Side-chain replacements in a minibinder against a plant ankyrin repeat

The target is an ankyrin repeat from Mesangiospermae, possibly one domain of a larger protein.

Target sequence: MSHHQATSFTAPSPPQTLKPDDYIHSPVHFAVVLRDHSRLSKLVSSLPKLADPNRILTETDSLLQEKIADQISSLLDRRDVPFRETPLHLSVRLNDAVSAKLLSAAGADVSLQNAAGWNPLQEALCRRNSEIALILLQQHHKSAWEKWKRRLPRLTSF

Starting binder sequence: MTEEEQKEIMREYGMSDEDYDLFQKHEEGKEFIAHILILIRMDDSEKMKEKIKKLIEEQKEELAKQ

Here is the predicted structure of the unmutated complex.
Amino acid sequence: MSHHQATSFTAPSPPQTLKPDDYIHSPVHFAVVLRDHSRLSKLVSSLPKLADPNRILTETDSLLQEKIADQISSLLDRRDVPFRETPLHLSVRLNDAVSAKLLSAAGADVSLQNAAGWNPLQEALCRRNSEIALILLQQHHKSAWEKWKRRLPRLTSF
Amino acid sequence: MTEEEQKEIMREYGMSDEDYDLFQKHEEGKEFIAHILILIRMDDSEKMKEKIKKLIEEQKEELAKQ
């Protein structure tokens, strides 16, 4: 195999030009692409809230919490868009700290990988976006210290 | 980077050697220090330094709740 442009092994860049129509099927992605922070804020505020784990006493309550968690993830963590970017990845690529903060605070998963295998924190570091990296680190480490309080009674999706 | 080098950097950002050692006893604290060192390497501006100092103080408070 002869060498070729060395950049072919680096994470391929998403297209420089964003086409909003590619994201219209995902309300959260679409709001981020348009930089519509009011729409994004309304979307994340409409999500159901996970209950205090200490108040989950029945199998019925546990099943409800699992469904709520799935609703949150299916809105915030979609990757059925170009380059398999989550909305959080998109906010990093757009250098949109307001969207990144809204998504992170709402519980967007900072560990999901795009098509290049990078999560949003890694993308922020690679792009030297220190403000968004700080936002993601702050939320990540706040969650890590509180993980047992946020732990649902183990939703046993085997 | 050696532990001594890390402690020197972290002192500049408001983490005493005692606090550093306490963070290093927990996996969450080790990860935090590693991330802070990366962020410092990315952006050593005075504006970012003040934000990092504040983040370190917040994490010290969280660790004290352990």

All structures and binding effects described here are computed, and none has been measured.

The first mutant is F32→W, in binder helix 3, where the phenylalanine rests against target H141. Predicted binding is essentially unchanged, and the starting design remains the incumbent. The tryptophan only grazes target L137. Binder H35 gains contact with target L121 and L125, while binder E31 and H35 lose their hydrogen bonds to target H140 and H141, so gains and losses may cancel.

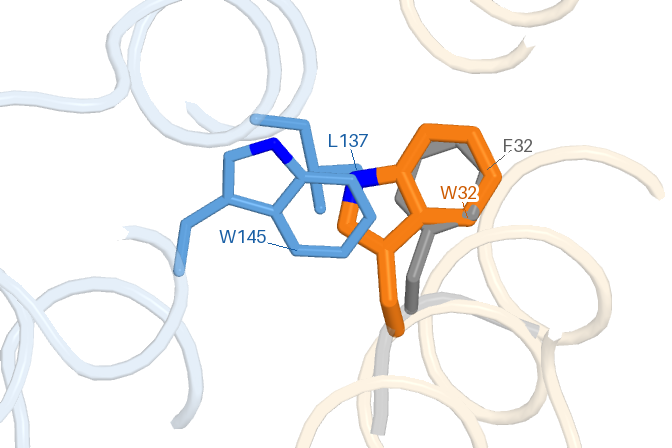
F32→W near target L137 and W145, with the old binder overlaid on the new pose, the old side chain gray, the new one orange and target residues blue. Throughout, dashed lines are the polar contacts of just the one model drawn; the text goes by what most predictions agree on, which may be fewer bonds.

E58→L removes a helix 4 glutamate that hydrogen-bonds to target Q138. The prediction is level with the incumbent, which stays. Leucine hardly reaches Q138, suggesting that the bond contributes little.

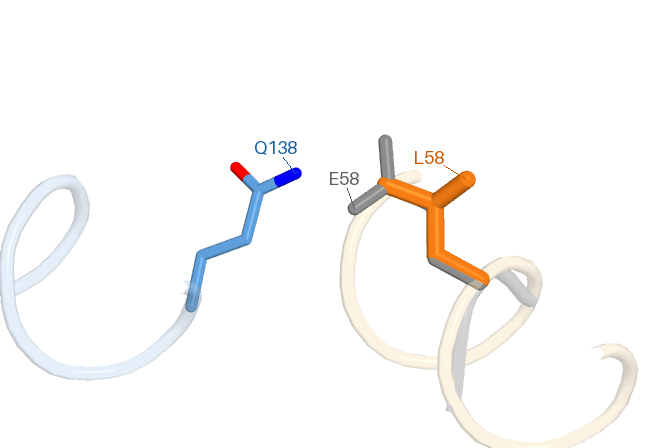
E58→L beside target Q138, with the old binder overlaid on the new pose.

M42→I replaces a helix 3 methionine lying against target L125, R128 and S130. This mutant comes out far ahead in the prediction and becomes the incumbent. Isoleucine keeps R128 and S130 but not L125, and binder L39 loses touch with target L137. These contacts do not explain the gain, although a compact, branched side chain may settle here more readily than flexible methionine.

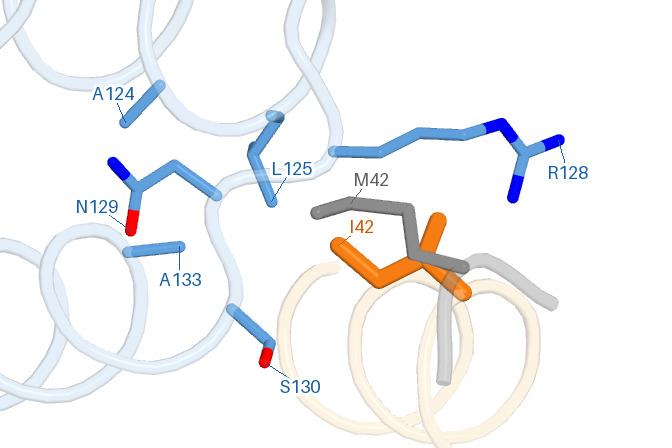
M42→I among target L125, R128 and S130.

E31→D shortens a helix 3 side chain that hydrogen-bonds to target H140 and leans on H141. The modelled interaction gets weaker, and glutamate is kept. Aspartate makes no bond to H140 and only brushes H141. Since the charge is the same, lost reach is the likely cause.

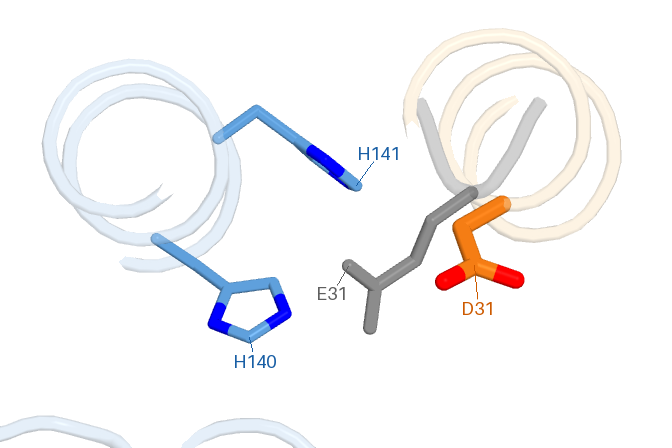
E31→D beside target H140 and H141.

F32→H + K65→T combines a replacement at a ring now touching target L137 and H141 with one at a loop lysine lacking steady target contact. The pair makes no clear difference to the prediction and is set aside. H32 retains H141, T65 stays free, and the pose shifts. Binder H35 gains target L125, but the bonds from E31 and H35 to the target histidines again disappear, so neither seems indispensable.

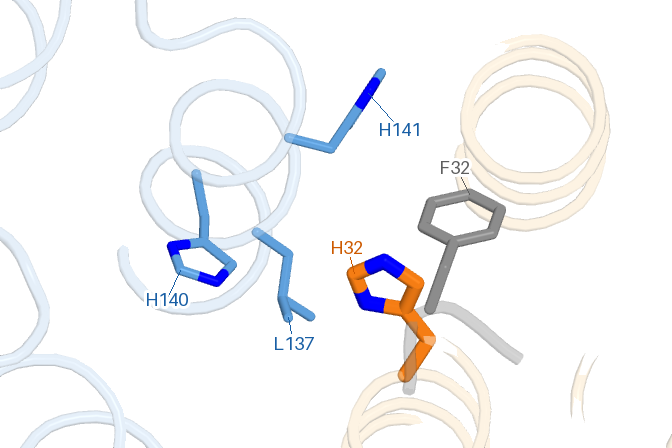
F32→H near target L137, H140 and H141.

L39→P alters a leucine within helix 3 that sits against target S130 and L134. The mutant is predicted to bind far worse and is dropped. No reliable bound arrangement emerges. Proline lacks a backbone amide hydrogen and probably distorts the helix, besides removing the leucine's nonpolar surface.

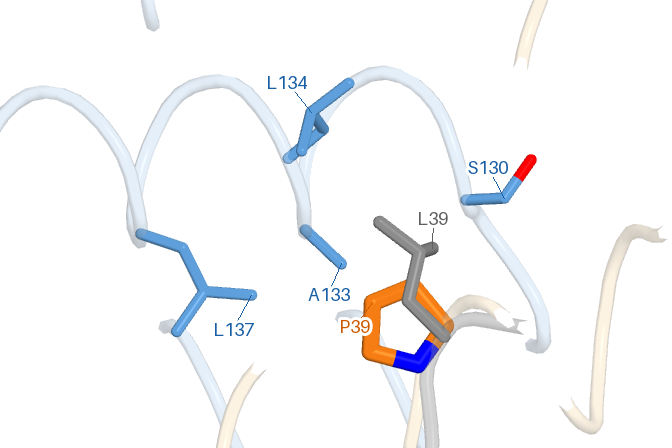
L39→P with target S130, A133, L134 and L137.

I38→E puts an acid in place of a helix 3 isoleucine that contacts target L125. It comes out ahead in the prediction and is carried forward. Glutamate still lies against L125, presumably through its methylene groups. No new polar partner appears, so the contacts leave the improvement unexplained.

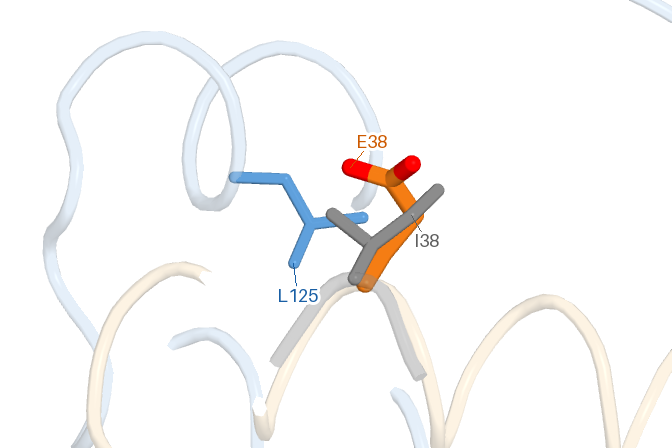
I38→E beside target L125.

Y13→R + L55→F changes a helix 1 tyrosine with no lasting target contact and a helix 4 leucine touching target L137 and Q138. The modelled interaction gets stronger, and both replacements enter the incumbent. R13 stays off the target, while F55 adds L134 to the leucine's partners. Binder D19, L22 and F23 gain contact with target F158, and binder M48 loses L134. The larger ring may cover the nonpolar surface better, but neither replacement is tested alone.

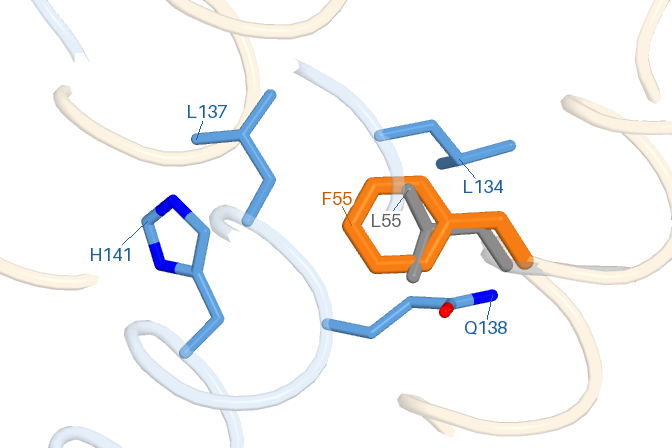
L55→F against target L134, L137 and Q138, with the old binder overlaid on the new pose.

L22→K affects a helix 2 leucine resting on target F158. Predicted binding holds steady, and leucine stays. The lysine also meets F158, although binder K60 loses that contact. Its long aliphatic stem can probably stand in for leucine.

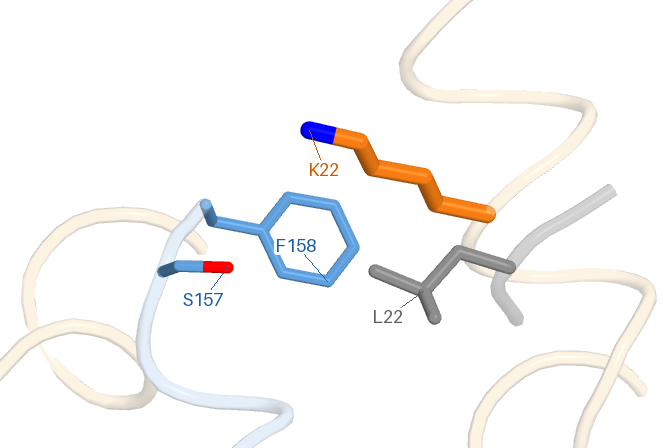
L22→K near target S157 and F158.

D19→E lengthens another helix 2 residue that touches target F158. The mutant ties with the incumbent in the prediction and is not adopted. Glutamate keeps the contact, suggesting that either acid fits. Elsewhere, binder L39 loses target A133, and binder Q59 loses a hydrogen bond to the backbone of target K142.

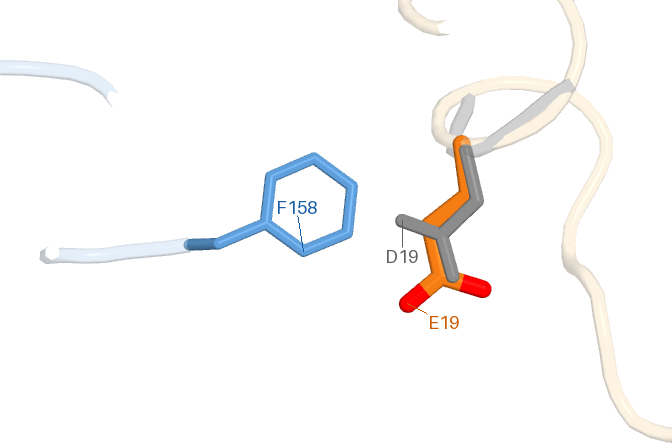
D19→E beside target F158.

I42→V trims an isoleucine that now contacts target L125, R128 and S130 and hydrogen-bonds to R128 through its backbone. The modelled interaction is about as strong as before, and isoleucine remains. Valine preserves L125, R128 and the backbone bond but loses S130, while binder L39 loses target A133. The tie fits the idea that compact branching matters more here than length.

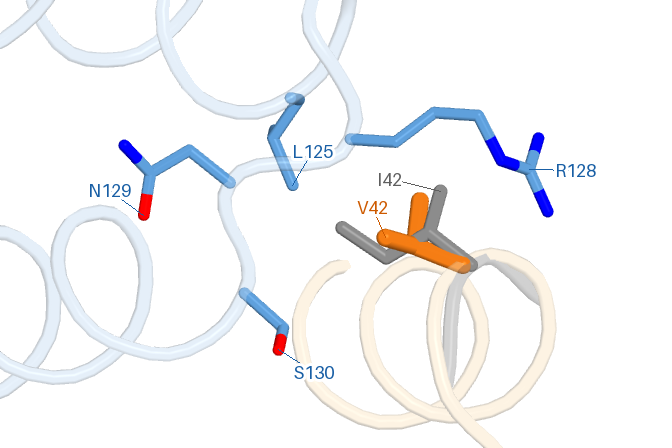
I42→V among target L125, R128 and S130.

H35→F replaces a helix 3 histidine that lies against target L121 and L137 and hydrogen-bonds to H141. The mutant falls far behind in the prediction and is discarded. Its placement on the target is uncertain. Phenylalanine cannot make the hydrogen bond, but the position 32 mutants lose that bond without net cost, so a larger, wholly nonpolar ring may also fit poorly.

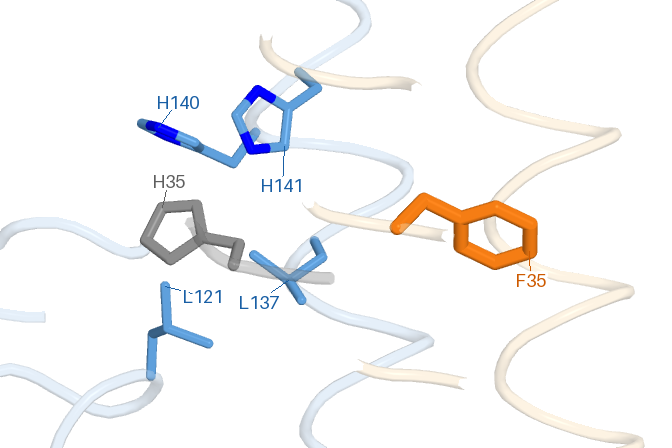
H35→F, overlaid on the earlier design's pose, with target L121, L137, H140 and H141.

M10→L + D19→E pairs a replacement at a helix 1 methionine that makes no steady target contact with another change of the aspartate touching target F158. Predicted binding barely moves, and neither is retained. L10 finds no partner, E19 keeps F158, and binder E28 picks up target A144. Both conservative changes appear to be tolerated.

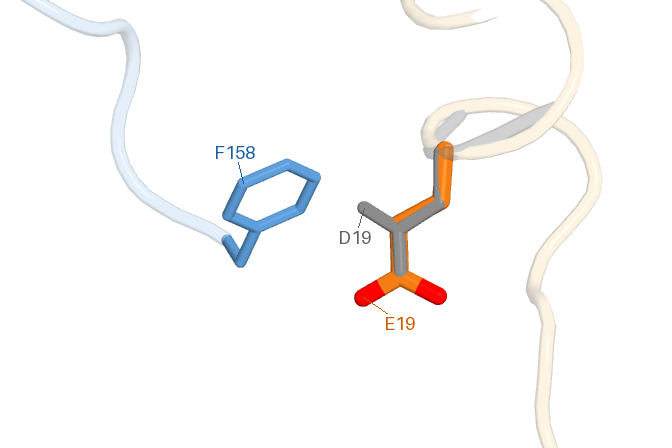
D19→E, from the double mutant, next to target F158.

H26→F changes a loop histidine that contacts target W148 and L152. The prediction shows no real change, so the incumbent stands. Phenylalanine lies against target W145 and W148, while binder D19 and F23 lose target F158 and binder L39 loses A133. The new aromatic contact may simply offset these losses.

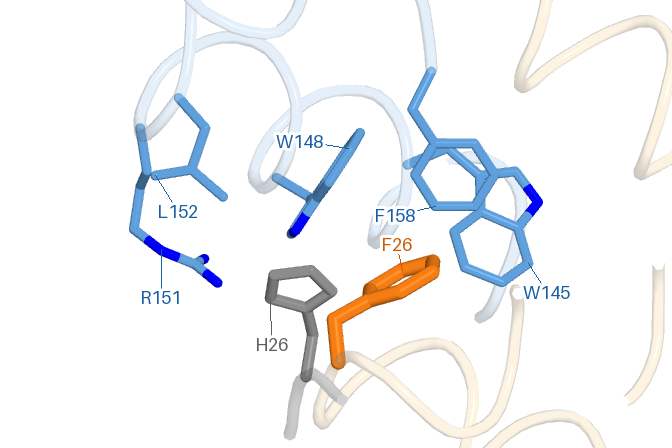
H26→F near target W145, W148 and L152.

K30→P + K47→E replaces lysines in helices 3 and 4, neither in steady contact with the target. The mutant is predicted to bind about equally well and is not kept. The new residues also stay clear, but the pose shifts: binder M48 gains target L134, D19 and L22 lose target F158, and F23 loses target W145. Proline is probably tolerated because position 30 is near the start of its helix.

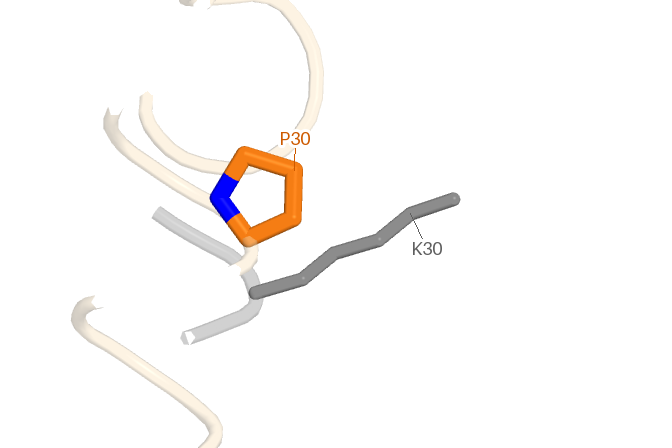
K30→P, with no target residue close enough to be drawn.

L22→G + L39→K replaces one leucine touching target F158 and another touching target A133 and L137. The modelled interaction gets much weaker, and both leucines stay. The complex has no dependable predicted pose. Glycine may loosen helix 2, and lysine would bring a charge to a nonpolar patch, but the two effects cannot be separated.

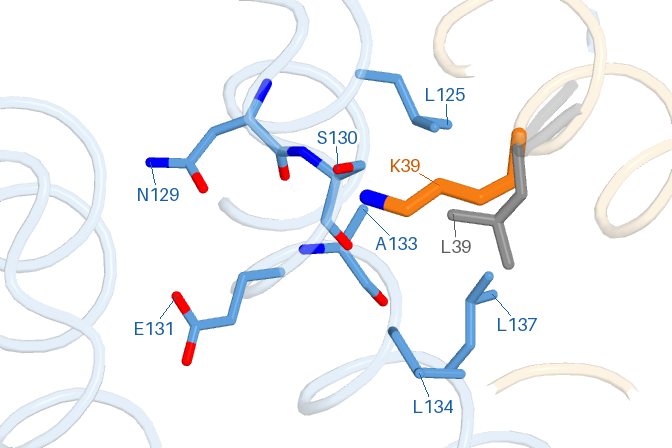
L39→K, overlaid on the earlier design's pose, near target A133, L134 and L137.

F23→M + E31→W changes a helix 2 ring that contacts target W145, W148 and F158, and the glutamate bonded to target H140. The pair comes out behind in the prediction and is dropped. M23 only skims target H141, while W31 lies against L121, L137 and H140 without the hydrogen bond. Binder L22 loses target F158, and binder E28 gains target A144 but loses W145 and its salt bridge to R151. Lost aromatic packing is a plausible cause, though either replacement could be responsible.

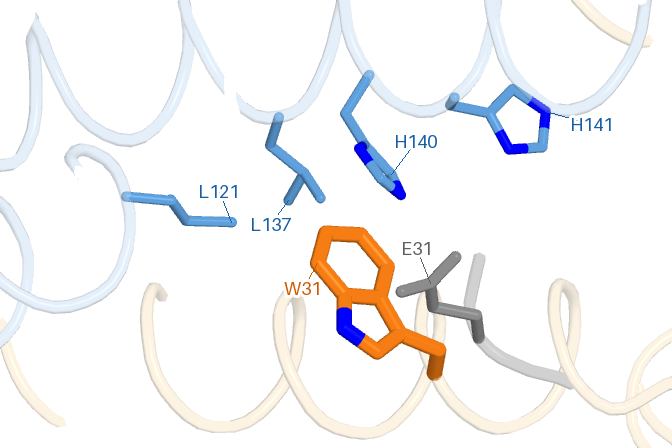
E31→W among target L121, L137, H140 and H141.

L39→R + K51→Q alters the leucine on target A133 and L137 and a helix 4 lysine resting on target L134. Predicted binding is far worse, and the incumbent is retained. No trustworthy pose is available to inspect. K51→Q is not tested alone, but the result resembles those of the other mutants lacking L39, suggesting that this site needs a nonpolar residue compatible with a helix.

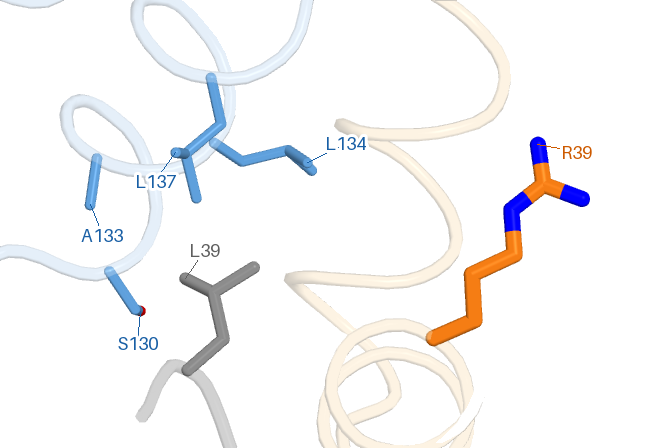
L39→R, overlaid on the earlier design's pose, near target A133, L134 and L137.

The best design overall carries Y13→R + I38→E + M42→I + L55→F. It is predicted to bind far better than the starting design, and its interface is modelled with confidence.

Final binder sequence: MTEEEQKEIMRERGMSDEDYDLFQKHEEGKEFIAHILELIRIDDSEKMKEKIKKFIEEQKEELAKQ

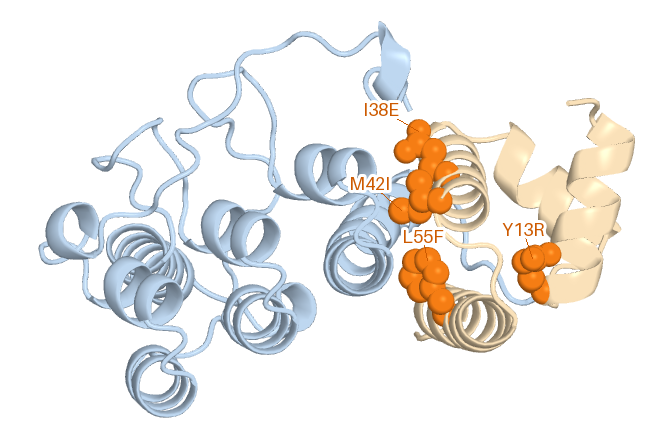
The final complex, with the target pale blue, the binder pale orange and side chains that differ from the start as orange spheres.

Against this target, the predictions favor an interface centered on binder helix 3. They favor glutamate at 31, long enough to reach target H140; histidine at 35, against target L121, L137 and H141; leucine at 39, on target A133 and L137; and a compact branched residue, isoleucine or valine, at 42 beside target L125 and R128. Glutamate is preferred to isoleucine at 38, for reasons that remain unclear. On either side, the favored design sets F55 against target L134, L137 and Q138, and F23 against target W145, W148 and F158, although the evidence for both rings comes from double mutants.

Binder positions 19, 22, 26, 32 and 58 each accept at least one alternative with little predicted effect. The predictions argue against shortening E31, putting phenylalanine at 35, returning to methionine at 42, and placing proline or, probably, a positive charge at 39.